The binding site on ribosome-binding factor A from Eubacteriales posed a problem of mixed chemistry. Aliphatic and aromatic side chains from helices, strands and loops lay among lysines and glutamates, so a partner had to cover apolar surface while accommodating charges that are costly to strip of water.

Target sequence: MANARVDKVNAELKRSIYEILSKKVKSPELTEMFSIVKVDADKELTYAKVYVSVFSADKEKADKTFEAIKHSENFVRQCLFKEMRIKSVPQIVFLKDDSMEYSQKIEKMLSSLEGGKNEKE

Starting 66-residue minibinder: SPGEEAAVERATRELAARYNMTPELVREAWRLIQEEMPKRDPQVRMTLFRFLSMEAGRRRAARAAQ

Computed backbone of the complex, before any changes:
Amino acid sequence: MANARVDKVNAELKRSIYEILSKKVKSPELTEMFSIVKVDADKELTYAKVYVSVFSADKEKADKTFEAIKHSENFVRQCLFKEMRIKSVPQIVFLKDDSMEYSQKIEKMLSSLEGGKNEKE
Amino acid sequence: SPGEEAAVERATRELAARYNMTPELVREAWRLIQEEMPKRDPQVRMTLFRFLSMEAGRRRAARAAQ
Repeated sequence: MANARVDKVNAELKRSIYEILSKKVKSPELTEMFSIVKVDADKELTYAKVYVSVFSADKEKADKTFEAIKHSENFVRQCLFKEMRIKSVPQIVFLKDDSMEYSQKIEKMLSSLEGGKNEKE
Repeated sequence: SPGEEAAVERATRELAARYNMTPELVREAWRLIQEEMPKRDPQVRMTLFRFLSMEAGRRRAARAAQ
């Protein structure tokens, strides 16, 4: 019962937060592609941890993009109050999703695409 | 999923044109994501697809210019 409610909130937050960050946040430092990996709201809906991956070939731009997202926490919550039909909106906490295995897989795929068919011909 | 497949087909045409890649190479990026991250969230996979296509296109263009 409690898990089903939190699961529905997590799913709605994930969709809505991505849309708000992409379309409504106007920070000039939000320049790099990103996605929301997961949302983990607590049972009381006081806080929601929002895990973000930033995709960039430039680490400094990736870091600035994440910091712009982080600084948008209050604005995002205000937008959610207007858009979501839940009793209360949790406070949003953005966290980096920074898996080593994930980074290695991405670079492996890029190397394959860069060196592919052209080099064999 | 059918919705994901349609979105991928649409994105493939856009990405190939935008980054001067063949649709075949762009589709290969999607196949690699499906092989390496089959259970990852659809939004993450789609964003990664766009990123891989962009970055691969940029790296290939940079090599051709050298």

All structures and outcomes here came from computation, and no affinity was measured. Each mutant carried substitutions in the binder and was compared with the parent sequence, the best design up to that point.

## Mutant 1

The substitution p.Met37Phe altered a loop residue that lay against the target's Tyr102 and Lys105. Our calculations indicated that it favored complex formation, and it entered the parent sequence. The ring kept both contacts and added target Met109, while binder Arg40 gained a salt bridge to target Glu101 and a hydrogen bond to Tyr102. A rigid aromatic side chain probably filled this space better than flexible methionine.

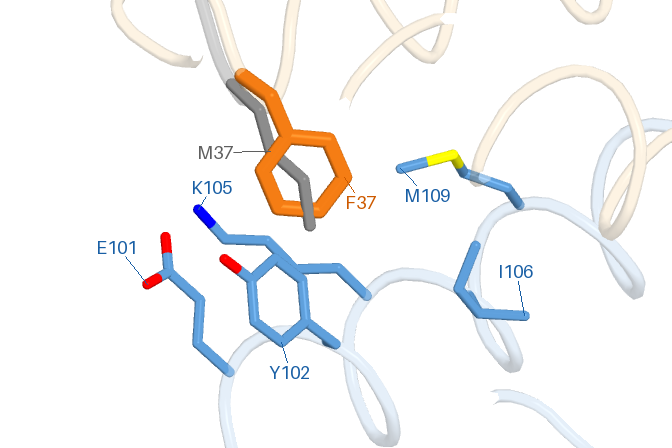
The p.Met37Phe site, with the old side chain in gray, the new one in orange, and target residues including Tyr102, Lys105 and Met109 in blue. Each close-up shows one of several predicted models, with close polar atoms joined by dashes; the description keeps to bonds found in a majority of the models.

## Mutant 2

Here p.Arg40Val, p.Arg50Tyr and p.Phe51Trp were combined. On the target, Arg40 had engaged Glu101 and Tyr102, Arg50 had touched Met33, and Phe51 had nestled among Met33, Phe55, Ser56 and Ile106. The predicted effect on binding was negative. Tryptophan reached more target residues, but valine traded polar bonds for contact with target Met100, and tyrosine only grazed Met33. The larger ring's extra contacts did not ensure a better fit overall.

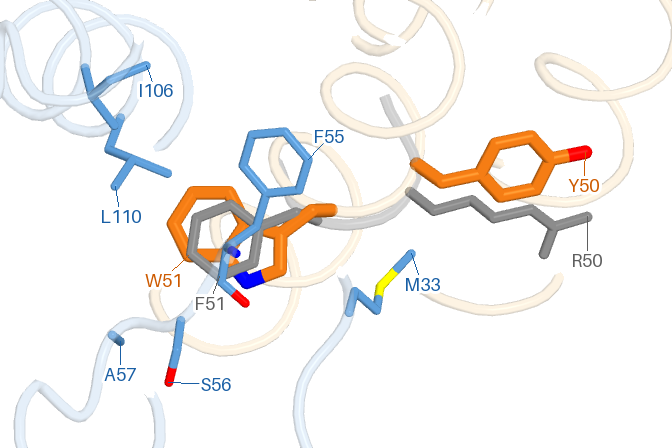
The p.Phe51Trp and p.Arg50Tyr sites beside target Met33, Phe55, Ser56 and Ile106.

## Mutant 3

This mutant carried p.Arg40Lys, p.Ala56Leu and p.Arg63Ala. Arg40 and Arg63 had paired with target Glu101 and Glu114, respectively, and Ala56 had skimmed target Leu110 and Leu113. The modelled effect was null, and the parent stayed. Both salt bridges disappeared, although lysine still hydrogen-bonded to target Tyr102 and leucine met both target leucines. Either these ion pairs mattered little or the added packing offset them.

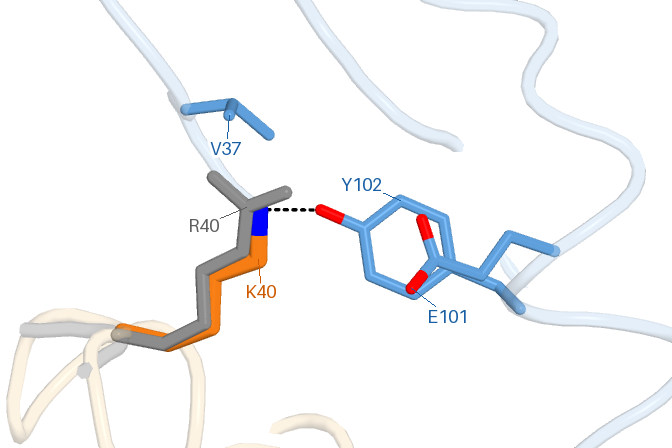
The p.Arg40Lys site near target Val37, Glu101 and Tyr102.

## Mutant 4

The substitutions p.Glu28Arg and p.Ile33Val altered helix 2 residues touching target Leu113 and Met109, respectively, while p.Phe51Tyr hydroxylated the ring beside target Met33 and Phe55. This variant was predicted to be a worse binder than the parent. Arginine and tyrosine hydrogen-bonded to the target backbone at Ser112 and Ala57, but valine scarcely reached Met109. Thinner packing or the cost of desolvating a hydroxyl may have outweighed the new bonds.

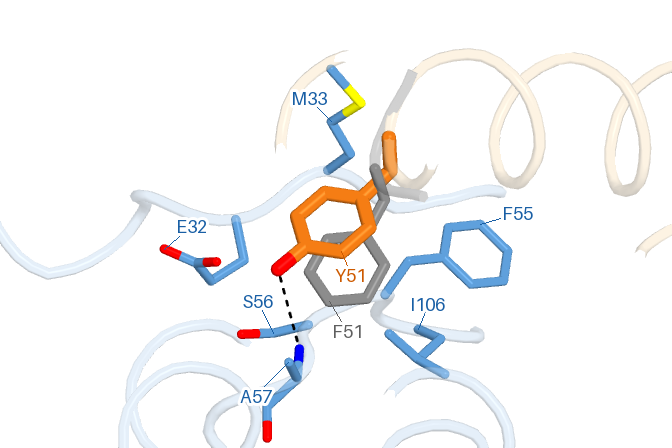
The p.Phe51Tyr site with target Met33, Phe55, Ser56 and Ala57.

## Mutant 5

Next, p.Glu28Arg was made alone, replacing the glutamate that rested on target Leu113. Calculations indicated that it was neutral toward complex formation, and it was not retained. Arginine kept that contact and again bonded to the backbone of target Ser112. The position thus tolerated either charge, which pointed to the other substitutions as the liability in mutant 4.

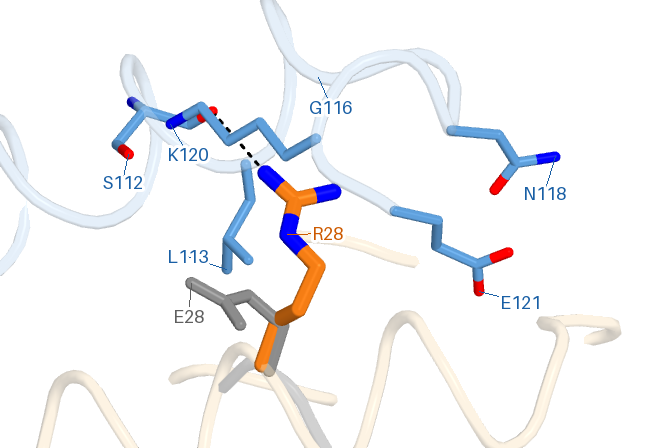
The p.Glu28Arg site beside target Ser112 and Leu113.

## Mutant 6

Here p.Glu28Arg was joined by p.Met21Phe and p.Glu36Tyr. Glu28 had touched target Leu113, loop residue Met21 had no steady partner, and Glu36 had lain on target Met109 and paired with Lys105. The computed effect on binding was strongly negative. Tyrosine added contact with target Lys108 but could not form the salt bridge, a plausible cost. Phenylalanine stayed off the target, though it might have disturbed the binder's fold.

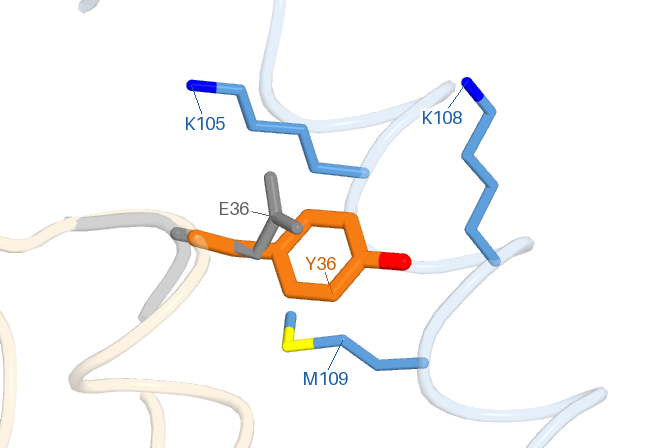
The p.Glu36Tyr site with target Lys105, Lys108 and Met109, the old binder being laid onto the new pose.

## Mutant 7

This mutant combined p.Arg31Tyr, p.Gln43Trp and p.Arg63Gly. Arg31 had made no stable target contact, Gln43 had leaned on target Tyr18, and Arg63 had paired with target Glu114. The prediction was highly unfavorable. None of the new residues engaged the target steadily, and binder Thr47 lost its hydrogen bond to target Ser35. Because mutant 3 had tolerated losing Arg63, the bulky rings or glycine's poor helix propensity seemed likelier causes.

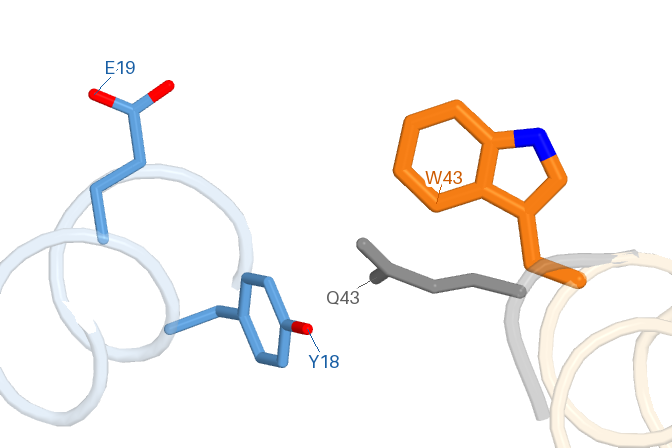
The p.Gln43Trp site near target Tyr18 and Glu19.

## Mutant 8

The substitutions were p.Asp41Glu, p.Val44Tyr and p.Thr47His. Asp41 had paired with target Lys14, while Val44 and Thr47 had met the target's strand at Ser35, with Thr47 also touching Phe34 and Phe55. The variant was modelled to bind about as well as the parent, which was kept. Glutamate preserved the salt bridge, tyrosine spread onto target Val37 and Phe55, and histidine hydrogen-bonded to target Tyr18 and Ser35. This region apparently accepted larger residues without net benefit.

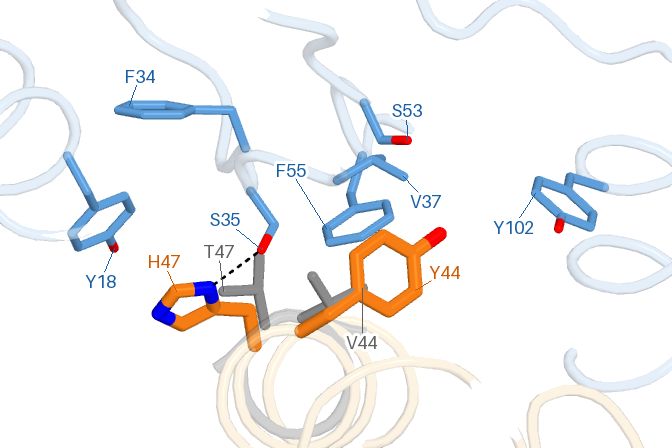
The p.Thr47His and p.Val44Tyr sites with target Tyr18, Ser35, Val37 and Phe55.

## Mutant 9

The single substitution p.Phe51Met replaced the helix 3 ring held among target Met33, Phe55, Ser56 and Ile106. Our calculations indicated that it strongly disfavored complex formation. Methionine kept the apolar partners but lost Ser56, and binder Asp41 no longer paired with target Lys14. Together with the tryptophan and tyrosine mutants, this suggested that phenylalanine's particular shape mattered, beyond its hydrophobicity.

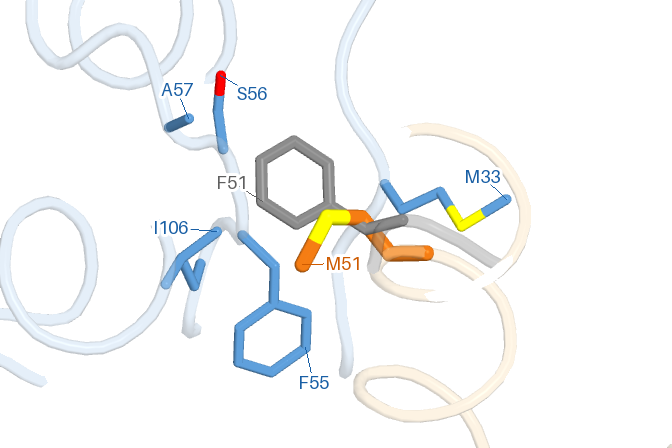
The p.Phe51Met site among target Met33, Phe55, Ser56 and Ile106.

## Mutant 10

Here p.Leu52Asp, p.Glu55Ile and p.Arg63Lys were made together. Leu52 had covered target Met109, Leu110 and Leu113, Glu55 had touched Leu110, and Arg63 had paired with target Glu114. The predicted effect on binding was severely negative. No reliable arrangement of the complex emerged, so new contacts could not be assigned. Forcing a carboxylate against three apolar side chains was the most plausible cause.

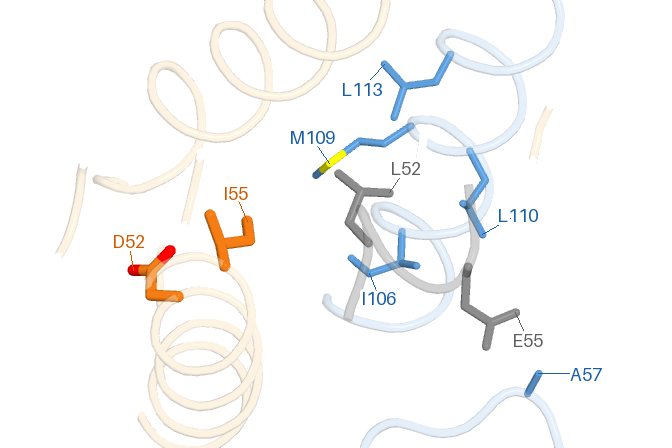
The p.Leu52Asp and p.Glu55Ile sites near target Met109, Leu110 and Leu113, with the variant laid onto the earlier design's pose.

## Mutant 11

The substitution p.Ile33Trp enlarged a helix 2 residue that rested on target Met109. It was computed to be highly unfavorable for binding. Despite its size, tryptophan hardly met Met109, and binder Leu48 lost contact with target Ile106. The indole probably did not fit isoleucine's space and unsettled the surrounding packing.

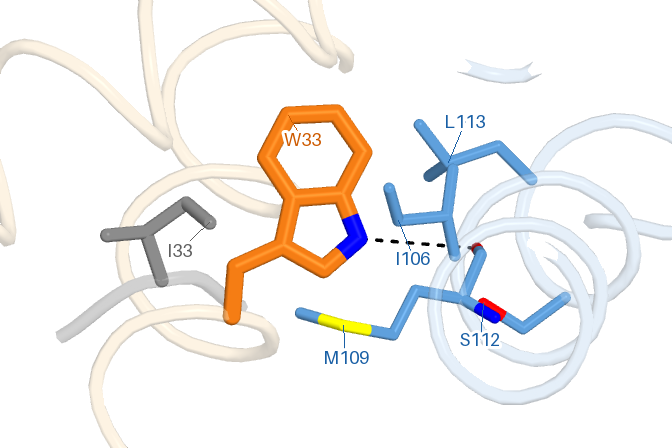
The p.Ile33Trp site near target Ile106, Met109 and Leu113.

## Mutant 12

With p.Leu52Ser, the leucine covering target Met109, Leu110 and Leu113 was changed alone. The variant was predicted to be a far worse binder than the parent. Serine only brushed target Ile106, Met109 and Leu110. A small polar residue presumably left this hydrophobic patch unfilled, showing that the position could suffer even without an introduced charge.

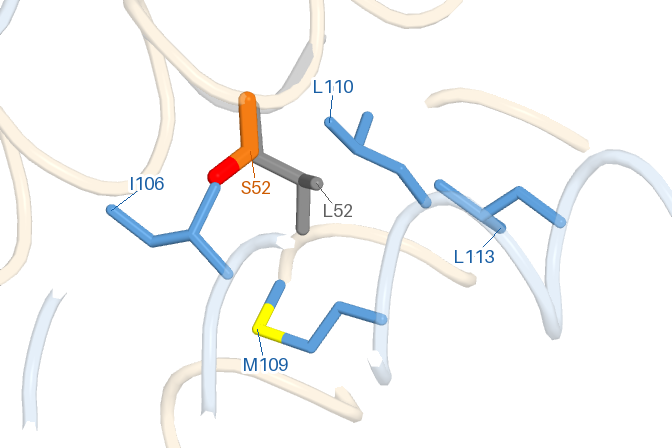
The p.Leu52Ser site facing target Ile106, Met109, Leu110 and Leu113.

## Mutant 13

The substitution p.Arg31Tyr was now tested singly, at a helix 2 position with no steady target partner. Calculations indicated that it disfavored complex formation. Tyrosine found no partner either, so direct contacts did not explain the result. It may have contributed to the larger decline in mutant 7.

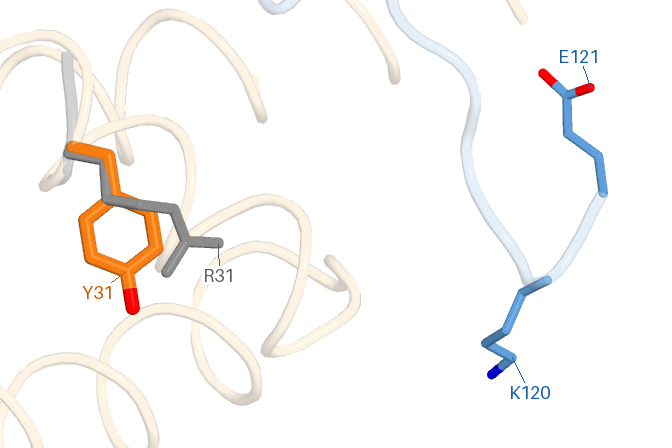
The p.Arg31Tyr site with target Lys120 and Glu121.

## Mutant 14

This mutant carried p.Arg27Met, p.Leu52Phe and p.Glu55Phe. Arg27 had stayed clear of the target, Leu52 had covered target Met109, Leu110 and Leu113, and Glu55 had touched Leu110. The modelled effect on binding was strongly negative. Methionine made no stable contact, and the new rings added target Ile106 and Ala57, but binder Arg59 lost its salt bridge to target Glu107. Two aromatic groups may have crowded this stretch of the target helix.

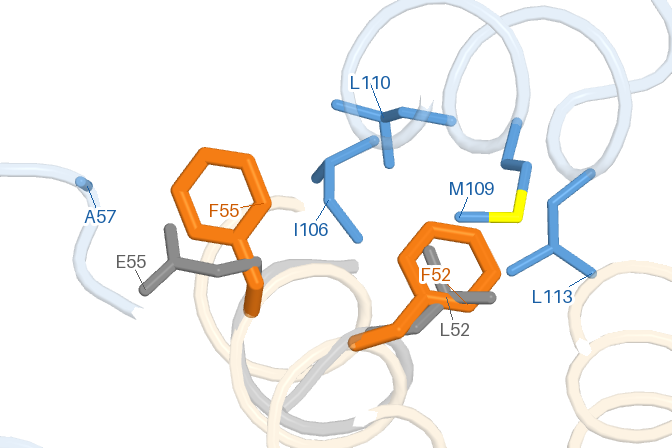
The p.Leu52Phe and p.Glu55Phe sites with target Ala57, Ile106, Met109, Leu110 and Leu113.

## Mutant 15

Three arginines were replaced through p.Arg31His, p.Arg50Gln and p.Arg63Glu. The first had no steady partner, the second lay on target Met33, and the third paired with target Glu114. The prediction for binding was very unfavorable. None of the replacements held a target contact. Glutamate might have repelled Glu114, a penalty that the alanine of mutant 3 would have escaped, but its share was not isolated.

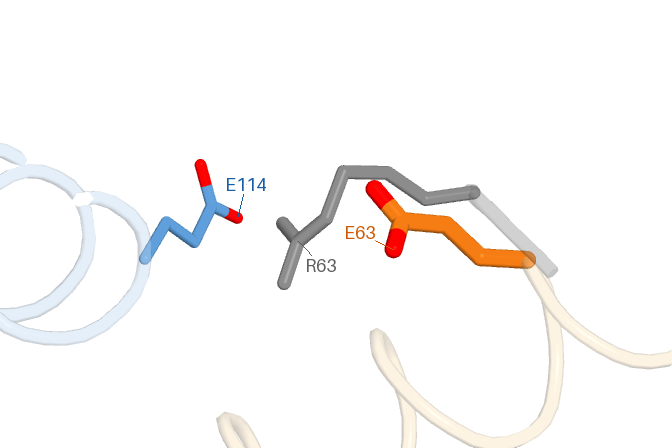
The p.Arg63Glu site near target Glu114.

## Mutant 16

The substitution p.Leu32Asn changed a helix 2 residue spanning target Met109 and Leu113. This variant was expected to bind less well than the parent. Asparagine retained Met109 but lost Leu113, and new hydrogen bonds from the binder's loop to target Asn118 did not compensate. A polar amide was probably a poor cover for this apolar surface.

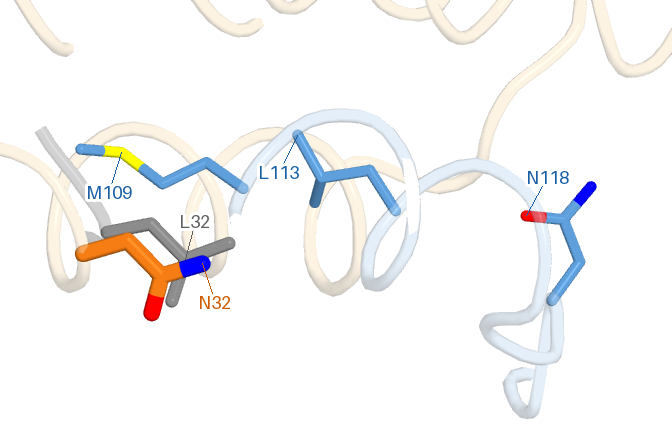
The p.Leu32Asn site with target Met109, Leu113 and Asn118.

## Mutant 17

Here p.Thr22Ser, p.Glu28Arg and p.Glu55Arg were combined. Loop residue Thr22 had no stable target contact, while Glu28 and Glu55 had touched target Leu113 and Leu110, respectively. Our calculations indicated that the set favored complex formation, and all three entered the parent sequence.

Ser22 stayed off the target, and Arg28 bonded to the backbone of target Ser112. Arg55 lay along target Ala57 and Leu110 and formed a salt bridge with Glu107. Since p.Glu28Arg alone had been neutral, charge reversal at position 55 was an attractive explanation, though no mutant isolated it.

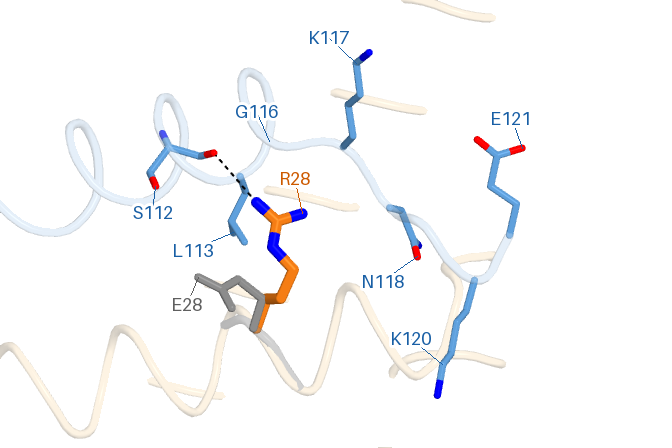
The p.Glu28Arg site with target Ser112, Leu113 and the residues that follow them.

## Mutant 18

The new parent received p.Glu36Ser, p.Leu48His and p.Ala56Leu. Glu36 had paired with target Lys105 and touched Met109, Leu48 had lain against target Phe55 and Met100, and Ala56 had grazed target Leu110 and Leu113. The predicted effect on binding was strongly negative. Serine kept only a backbone hydrogen bond to Lys105, histidine exchanged Met100 for target Tyr102, and leucine met Leu113. As mutant 3 had tolerated p.Ala56Leu, the lost ion pair and the polar imidazole were the likelier costs.

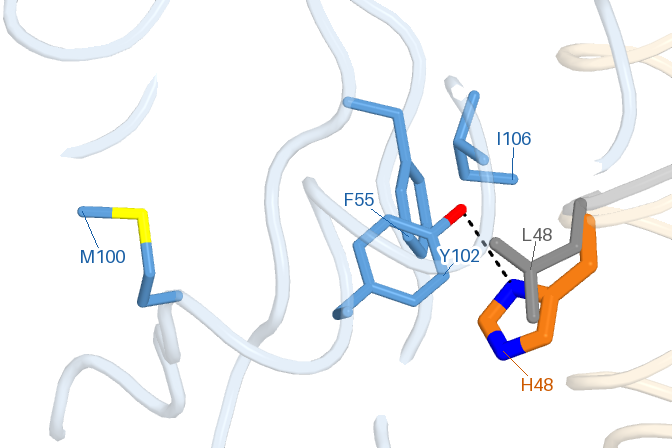
The p.Leu48His site among target Phe55, Met100, Tyr102 and Ile106.

## Mutant 19

This mutant combined p.Leu25Tyr, p.Arg59Leu and p.Arg63Tyr. Leu25 had touched target Leu113, Arg59 had bridged target Glu107 and Glu114, and Arg63 had also paired with Glu114. The computed outcome was highly unfavorable. Tyr25 still reached Leu113, but Leu59 barely met Glu114 and Tyr63 had no steady partner. Removing both cations probably left the acidic patch poorly complemented.

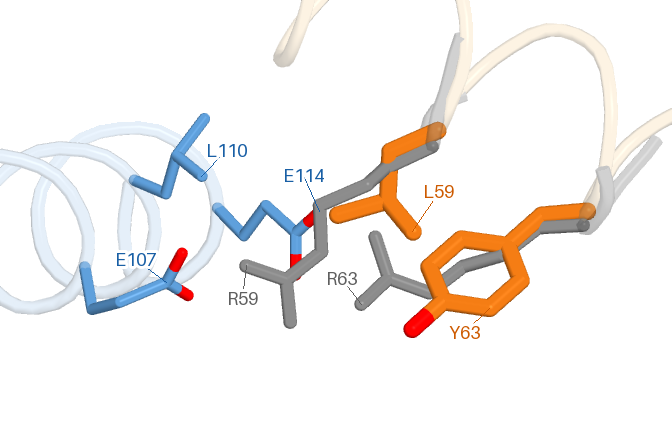
The p.Arg59Leu and p.Arg63Tyr sites with target Glu107, Leu110 and Glu114.

## What the site favored

The best design was mutant 17, which carried p.Thr22Ser, p.Glu28Arg, p.Met37Phe and p.Glu55Arg. Its interface was modelled with confidence, and it was predicted to bind far better than the starting design.

Final sequence: SPGEEAAVERATRELAARYNMSPELVRRAWRLIQEEFPKRDPQVRMTLFRFLSMRAGRRRAARAAQ

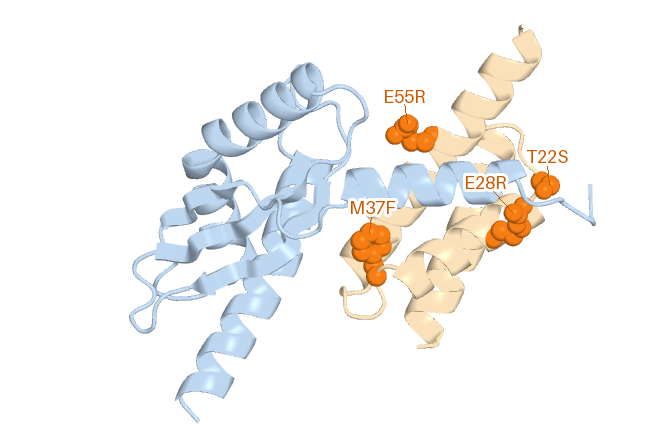
The final complex, with the target in pale blue, the binder in pale orange, and side chains that differ from the start as orange spheres.

The predictions favored a closely fitted apolar core. On the binder, this meant phenylalanine at 51 against target Met33, Phe55 and Ile106, and phenylalanine at 37 against target Tyr102, Lys105 and Met109. It also meant aliphatic Leu32, Ile33 and Leu52 over the target patch formed by Met109, Leu110 and Leu113, and probably Leu48 against target Phe55.

Around that core, the calculations favored complementary charges, although this evidence came from combined substitutions. Acidic binder residues at 36 and 41 met target Lys105 and Lys14, and arginines at 55 and 59, with the more dispensable one at 63, met target Glu107 and Glu114. Binder positions 28, 40, 44, 47 and 56 appeared more permissive.

The models argued against polar residues in the apolar core, extra bulk where an aliphatic residue already fitted, and removal or reversal of the positive charge facing the acidic patch. They also cautioned against treating a position without target contacts, such as binder Arg31, as free to change.